# Editing a minibinder against a PemK/MazF family toxin

The target is a bacterial toxin of the PemK/MazF family, part of a type II toxin-antitoxin system. The site of interest combines a helix near the end of the chain, the tail that follows it, and neighboring strands and loops, with a mix of hydrophobic and charged side chains.

Target sequence: MNKGEVWFVEFPLEEDESKSINRPVIVLDENILGVLSVKITKHKARKEDPYDIPIIYWEEASLRLASTARVSKVTLLTKDSFIFKIGNLHPDDLSRIEDMYRKFLKDNGAI

The starting design is a helical minibinder of 64 residues: DIEDKLLLLLGALIIAKKKNKKKKNKKATKLYASLVSLASKAYKKGKITEKTYNKILSEYKKVQ

Predicted starting complex, target first:
């Protein structure tokens, strides 16, 4: 898996990590600890979450619907969670999402 | 840049810890230990700063 790829994955539920829902994610980094991933949803960017980023070039990424990256739902997934590759994120969308991830971490005192 | 990657990984672990509230998590502790191992190797090779290495160590101490 490479940065900027869009994959369909088993995504763990926050309240019970033994359960999952299948959904698309954006790969930010793959390493021996896992795959750093950002949740994609078909819902519009929420006003109450400033870290929601609309995916502008969703058709080029082979998504079926206009979609949102929920940067606040970043998760370190295992490789076993990855089902199949959907496509590749447009570079401009990847750049916006990466910038927002850094802002999210900074705002939360993580970096 | 390996330093940047390690900091972004550390960030993800810190966020996950905040979401787990107050309970200890053996899986999370193992992930921090693995990150410390990666950081130690990078530090010995001169690829990351002492500040970054110490930040990673400090976060690991909080989950032990």
């Amino acid at each position: 898996m490479n940065k900027g790829e869009v994959w369909f994955v088993e995504f763990p539920l926050e309240e019970d990590e033994s359960k999952s829902i299948n959904r698309p994610v954006i790969v930010l980094d793959e390493n021996i600890l896992g795959v750093l991933s950002v949740k994609i949803t078909k819902h519009k960017a929420r006003k109450e979450d400033p870290y929601d980023i609309p995916i502008i070039y969703w058709e080029e990424a082979s998504l079926r619907l206009a979609s949102t990256a929920r940067v606040s739902k970043v998760t370190l997934l295992t490789k076993d969670s990855f089902i199949f590759k959907i496509g590749n994120l447009h570079p401009d969308d990847l750049s916006r999402i990466e910038d927002m991830y850094r802002k999210f971490l900074k705002d939360n005192g993580a970096i | 840049d390996i330093e940047d990657k390690l900091l972004l990984l550390l960030g993800a672990l810190i966020i996950a810890k905040k979401k787990n509230k107050k309970k200890k998590n053996k899986k999370a502790t193992k992930l921090y230990a693995s990150l410390v191992s990666l950081a130690s190797k990078a530090y010995k090779k001169g690829k990351i700063t002492e500040k970054t290495y110490n930040k990673i160590l400090s976060e690991y101490k909080k989950v032990q």

Along the binder's first helix, D4 and K5 form salt bridges with target R102 and D29, respectively. Binder L8, I14 and I15 rest against the target's helix and tail, and binder L9 meets target N31. Binder K18 and K19 hydrogen-bond to the target backbone at N108 and S72. On the binder's second helix, L31, S34, L35 and L38 gather around target L33.

Every structure and binding outcome here comes from computation, not experiment. Each candidate is built from the best design so far and compared with it.

## Candidate 1: L13F

Variant L13F is predicted to lower affinity and is set aside. Binder L13, on the first helix, only grazes target L76, while phenylalanine settles against it. Other packing appears too, but binder D4 and L8 lose target R102, and binder I15 loses target N108. The ring may gain its contact by disturbing the rest of the helix.

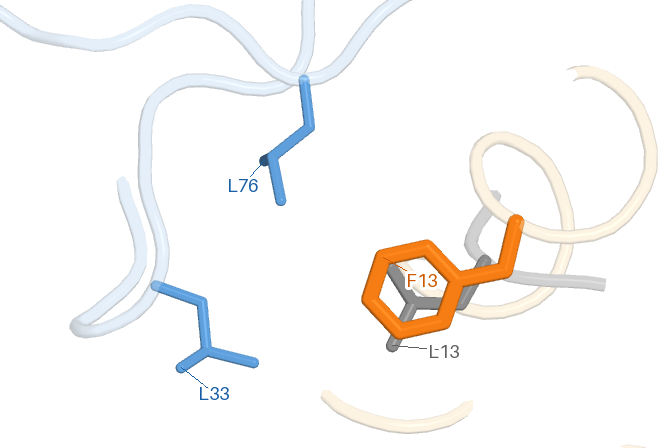
L13F near target L33 and L76, with the old side chain in gray, the new one in orange and target residues in blue. Dashes in these pictures mark polar contacts in a single prediction; the discussion ignores those that don't recur across predictions.

## Candidate 2: G11K

Swapped into the best design so far, G11K is predicted to impair binding severely. Binder G11 sits in the first helix, just brushing target Y101, L105 and A110. With lysine there, the binder cannot be placed reliably. Glycine's lack of a side chain probably allows a close approach that lysine would block.

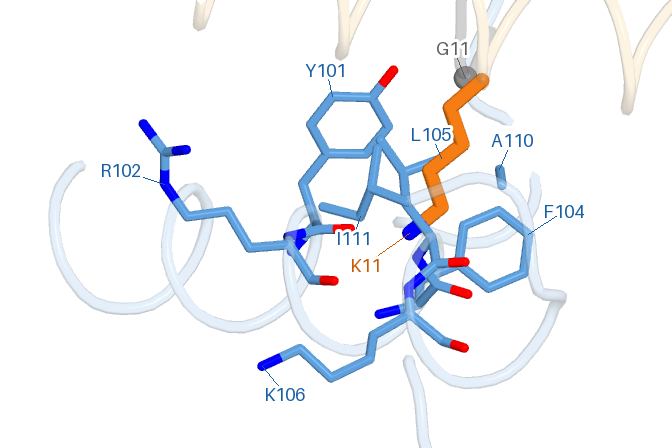
G11K laid onto the earlier design's pose, among target residues including Y101, L105 and A110.

## Candidate 3: S34W, L35A and L38I

Following S34W, L35A and L38I, the modelled complex is far less stable. All three original residues lie on the binder's second helix and touch target L33, with L38 also reaching target I32. The candidate has no dependable bound arrangement. Adding bulk, removing bulk and moving a branch may spoil the fit around target L33, though no single edit can be blamed.

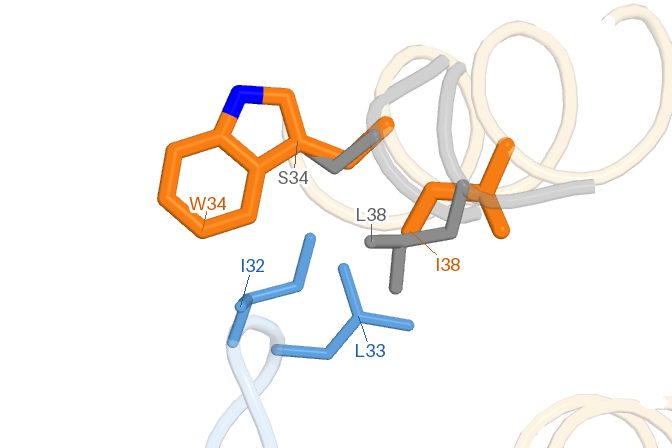
S34W and L38I beside target I32 and L33.

## Candidate 4: L8Q, I14M and L35R

For the variant with L8Q, I14M and L35R, we'd expect much weaker binding than for the best design so far. Originally, binder L8 lies against target Y101 and R102, binder I14 against target A110, and binder L35 against target L33. Afterward, the binder's position is uncertain. Replacing interface leucines with polar or charged groups is a plausible cause, but the edits' effects cannot be separated.

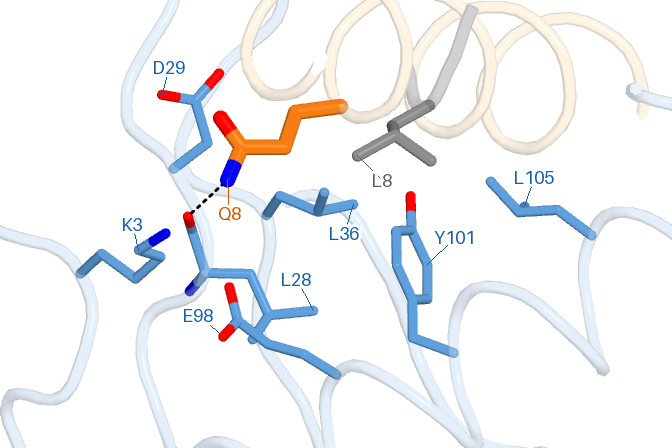
L8Q among target residues including D29, L36, Y101 and L105.

## Candidate 5: K18S

K18S is predicted to be unfavorable for binding. The lysine donates a hydrogen bond to the backbone of target N108, whereas serine makes no lasting contact, probably because it is too short. Binder S34 also slips off target L33.

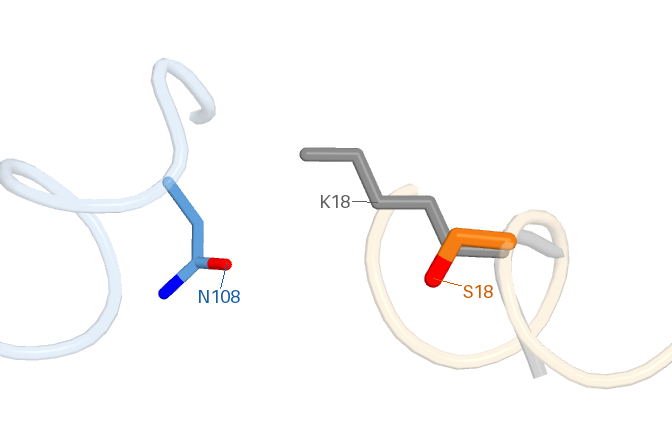
K18S next to target N108.

## Candidate 6: K19W

The prediction flags K19W for a possible large loss of affinity. Binder K19 sits close to another positive charge, target K73, but also hydrogen-bonds to the backbone of target S72. Tryptophan removes both interactions and finds no steady partner. The hydrogen bond may outweigh the repulsion, or the large ring may fit poorly here.

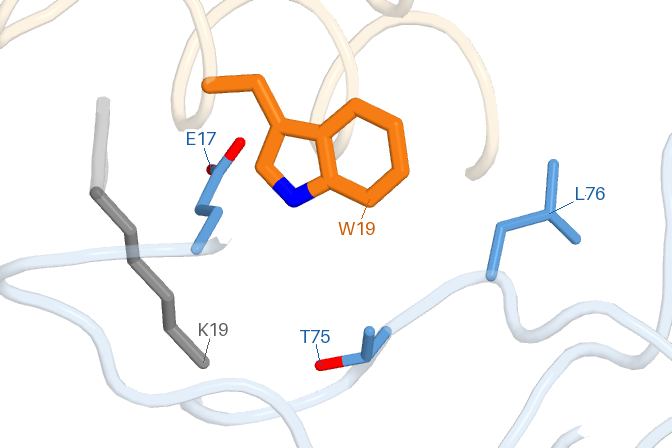
K19W with the old binder laid onto the new pose, showing target E17, T75 and L76.

## Candidate 7: L8K, L9Y and L13V

The variant with L8K, L9Y and L13V is predicted to lower affinity sharply. Where binder L9 touches only target N31, tyrosine spreads across target D29, N31, L33, L36 and L76 and hydrogen-bonds to target N31 and G34. Binder K8 keeps target Y101 but loses R102, and binder V13 has no stable contact.

Despite some new packing elsewhere, the binder also gives up its salt bridge to target R102 and its hydrogen bond to target N108. Those losses may outweigh the tyrosine's extensive contacts, although the responsible edit is unclear.

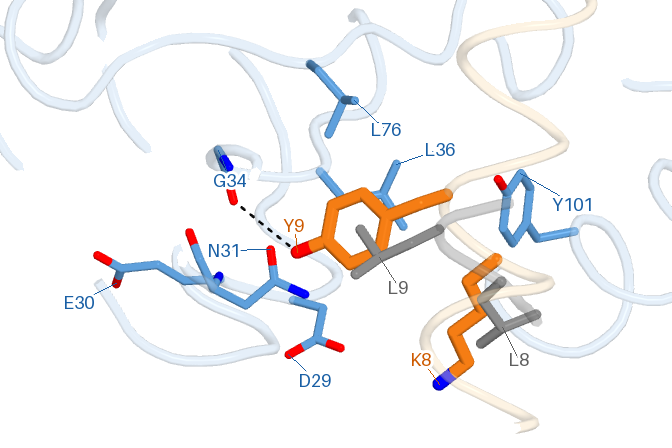
L9Y and L8K with target residues including D29, N31, L36, L76 and Y101.

## Candidate 8: I15V

Introduced into the best design so far, I15V weakens predicted binding. Binder I15 nestles against target F104, L105 and N108, while valine, one carbon smaller, keeps only F104. Binder L8 also loses target R102, and new contacts at target I111 and N108 apparently do not compensate. This patch seems to need isoleucine's reach. The starting design remains the best so far.

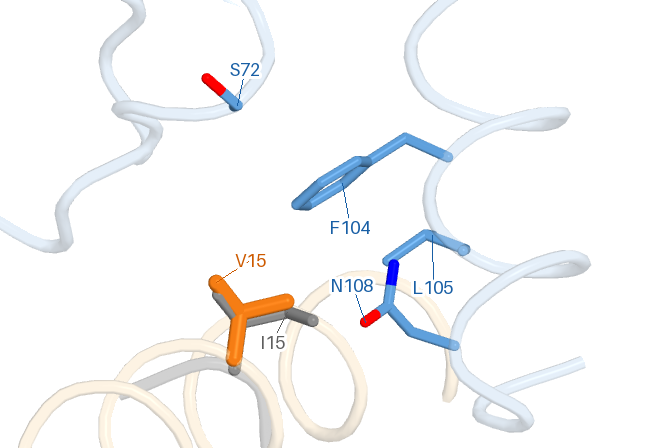
I15V near target S72, F104, L105 and N108.

## Candidate 9: K18R

Following K18R, the complex is predicted to be more stable, and the edit is carried forward. Arginine preserves lysine's hydrogen bond to the backbone of target N108, and binder L9 gains a contact with target L36.

Together with K18S, this suggests that the position suits a long, positively charged hydrogen-bond donor. Arginine's broad guanidinium group may meet the backbone carbonyl at a better angle, though the contacts alone do not establish that.

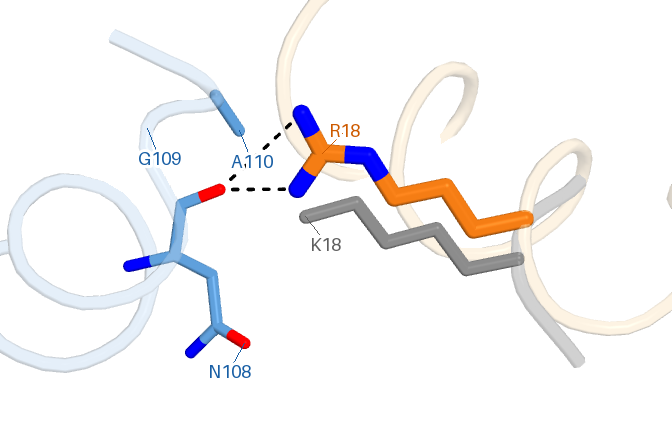
K18R beside target N108, G109 and A110.

## Candidate 10: A12F

For A12F, we'd expect weaker binding than for the best design so far, which now carries K18R. The backbone of binder A12 hydrogen-bonds to target Y101. Phenylalanine trades that bond for packing against target L36, V74, T75 and L76. Meanwhile, binder L9 moves from target N31 and L36 to L33, and binder L35 loses its hold on that leucine. The ring appears to displace useful contacts.

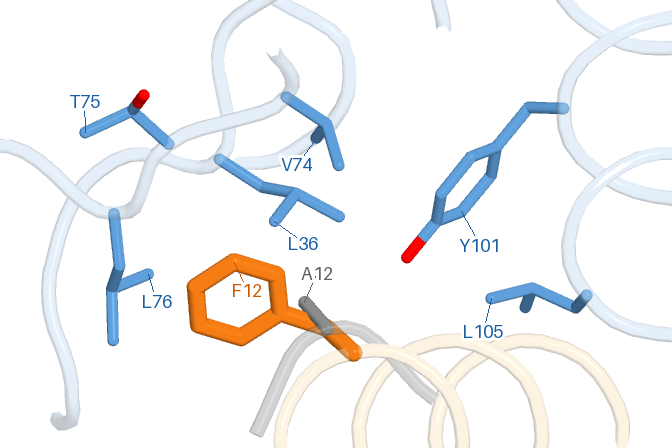
A12F among target L36, V74, T75, L76, Y101 and L105.

## Candidate 11: G11K

G11K, now made alongside the retained K18R, is predicted to be strongly unfavorable for binding. The glycine lightly touches target Y101, L105, A110 and I111, and lysine again leaves no trustworthy placement. The likely shortage of room persists with arginine at binder position 18.

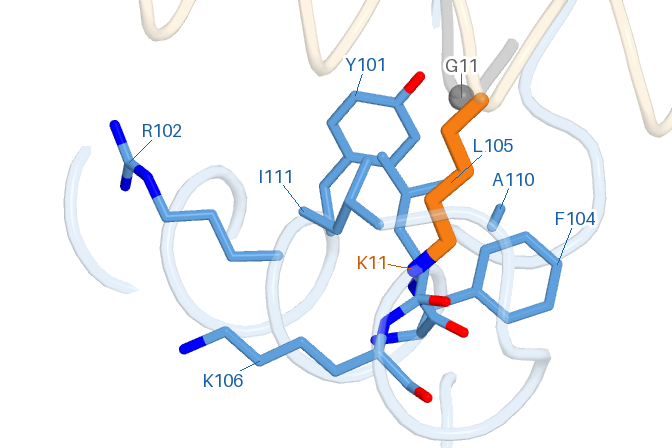
G11K overlaid on the earlier design's pose, with target residues including Y101, L105, A110 and I111.

## Candidate 12: K5N, I15V and L35M

K5N, I15V and L35M together are flagged for a possible loss in predicted affinity. Neutral asparagine gives up the salt bridge between binder K5 and target D29. The binder shifts, with V15 keeping target F104 but exchanging N108 for S72, K73 and V74. Binder M35 still touches target L33.

Binder L7 and L8 gain packing, but the salt bridge to target R102, binder A12's bond to target Y101 and binder I14's contact with target A110 disappear. Losing the charge pairs probably matters, although I15V also fared worse alone.

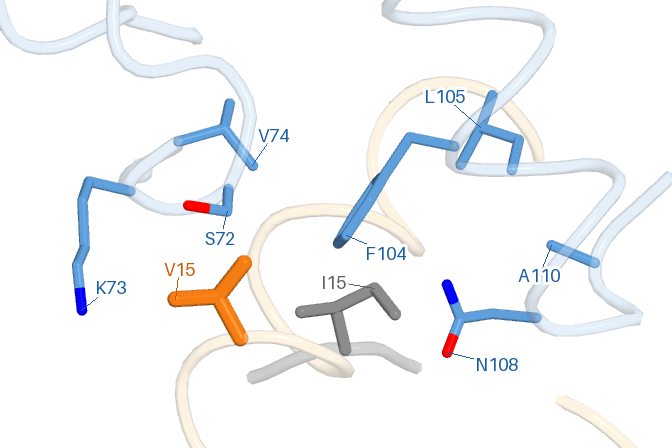
I15V among target residues including S72, K73, V74, F104 and N108.

## Candidate 13: I14P

Variant I14P is predicted to lower affinity greatly. Binder I14 leans on target A110, and with proline no convincing bound position emerges. Proline lacks the backbone hydrogen needed for helical hydrogen bonding, so it probably distorts the first helix, which carries much of the interface.

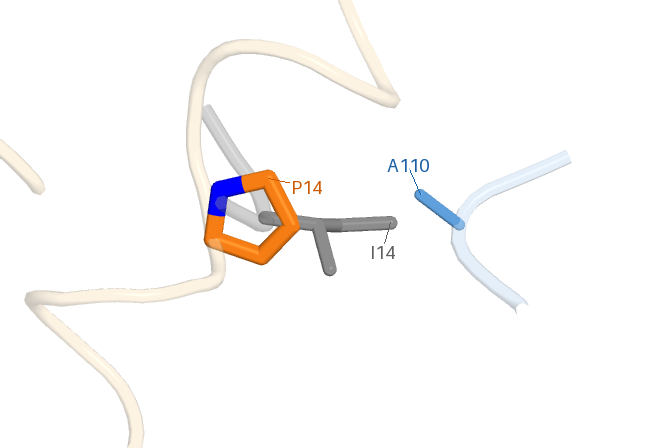
I14P laid onto the earlier design's pose beside target A110.

## Candidate 14: L7F

Swapped into the best design so far, L7F is expected to impair binding severely. Binder L7 only skims target L105 and I111, while phenylalanine presses against target R102 and L105. The binder shifts and picks up other contacts, but its L9, A12 and I15 lose target L36, Y101 and F104, respectively. Extra bulk may lever the helix out of its seat.

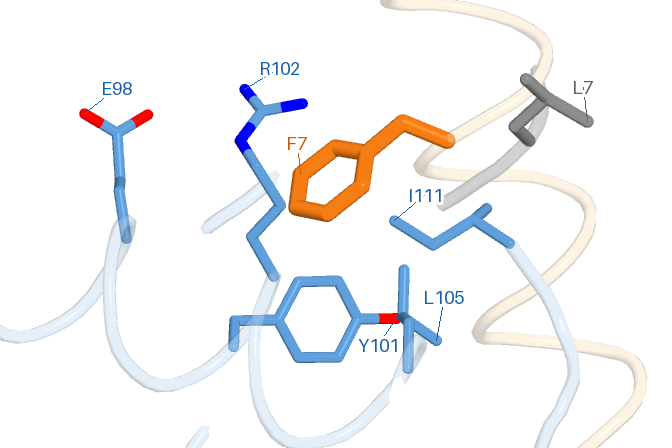
L7F near target E98, Y101, R102, L105 and I111.

## Candidate 15: I2T, D4E and K5R

Following I2T, D4E and K5R, the modelled complex is more stable, and all three edits are carried forward. Binder position 2 makes no sustained contact before or after. Binder E4 keeps the salt bridge to target R102 and now packs against it too. Binder R5 does the same with target D29 and adds a hydrogen bond to the backbone of target E30.

Longer side chains with the same charges may reach their partners more comfortably, but no edit here can take individual credit.

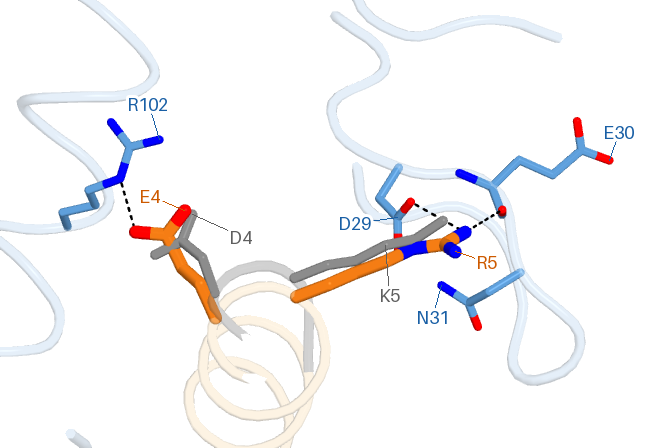
K5R and D4E with target D29, E30, N31 and R102.

## Candidate 16: K30R

For K30R, we'd expect binding about on par with the best design so far, so the edit is not kept. Neither lysine nor arginine at this spot on the binder's second helix consistently touches the target, which probably explains why the swap matters little.

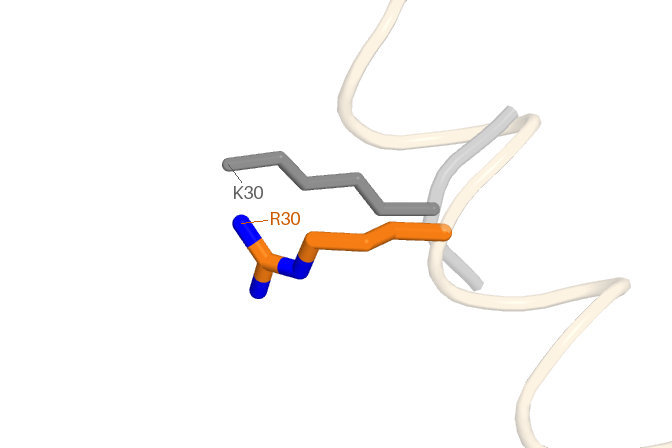
K30R, with no target residue close enough to be drawn.

## The resulting design: I2T, D4E, K5R and K18R

The overall best is candidate 15, whose sequence is: DTEERLLLLLGALIIAKRKNKKKKNKKATKLYASLVSLASKAYKKGKITEKTYNKILSEYKKVQ

Its predicted binding is far better than the starting design's, and its interface is modelled with confidence.

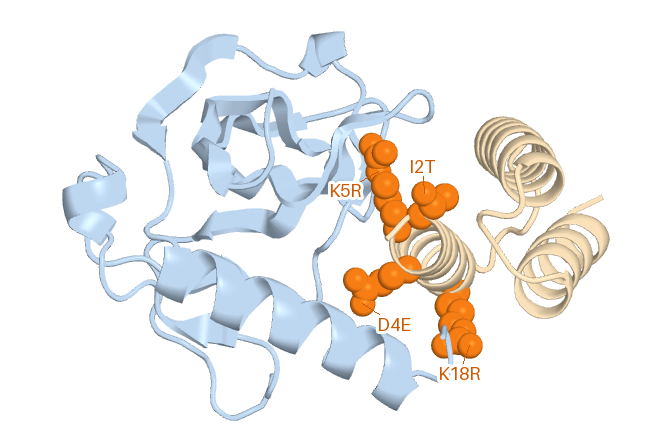
The whole final complex, with the target in pale blue, the binder in pale orange and the side chains changed by I2T, D4E, K5R and K18R as orange spheres.

## What this target wants from a binder

The predictions favor a close-fitting first helix with long polar side chains at both ends of its contact face. At one end, binder E4 and R5 complement target R102 and D29. At the other, binder R18 and K19 donate hydrogen bonds to the target backbone at N108 and S72.

Between them, the favored binder keeps aliphatic L8, L9, I14 and I15, with isoleucine preferred over valine at 15, and stays small at G11 and A12 near target Y101. Its second helix keeps L31, S34, L35 and L38 around target L33, though the evidence there comes only from combined edits.

The predictions argue against phenylalanine at binder positions 7, 12 and 13, lysine at 11, proline at 14, serine at 18 and tryptophan at 19. Added bulk repeatedly gains local contacts while losing others, whereas the favored interface edits keep existing charge pairs and hydrogen bonds and give them a little more reach.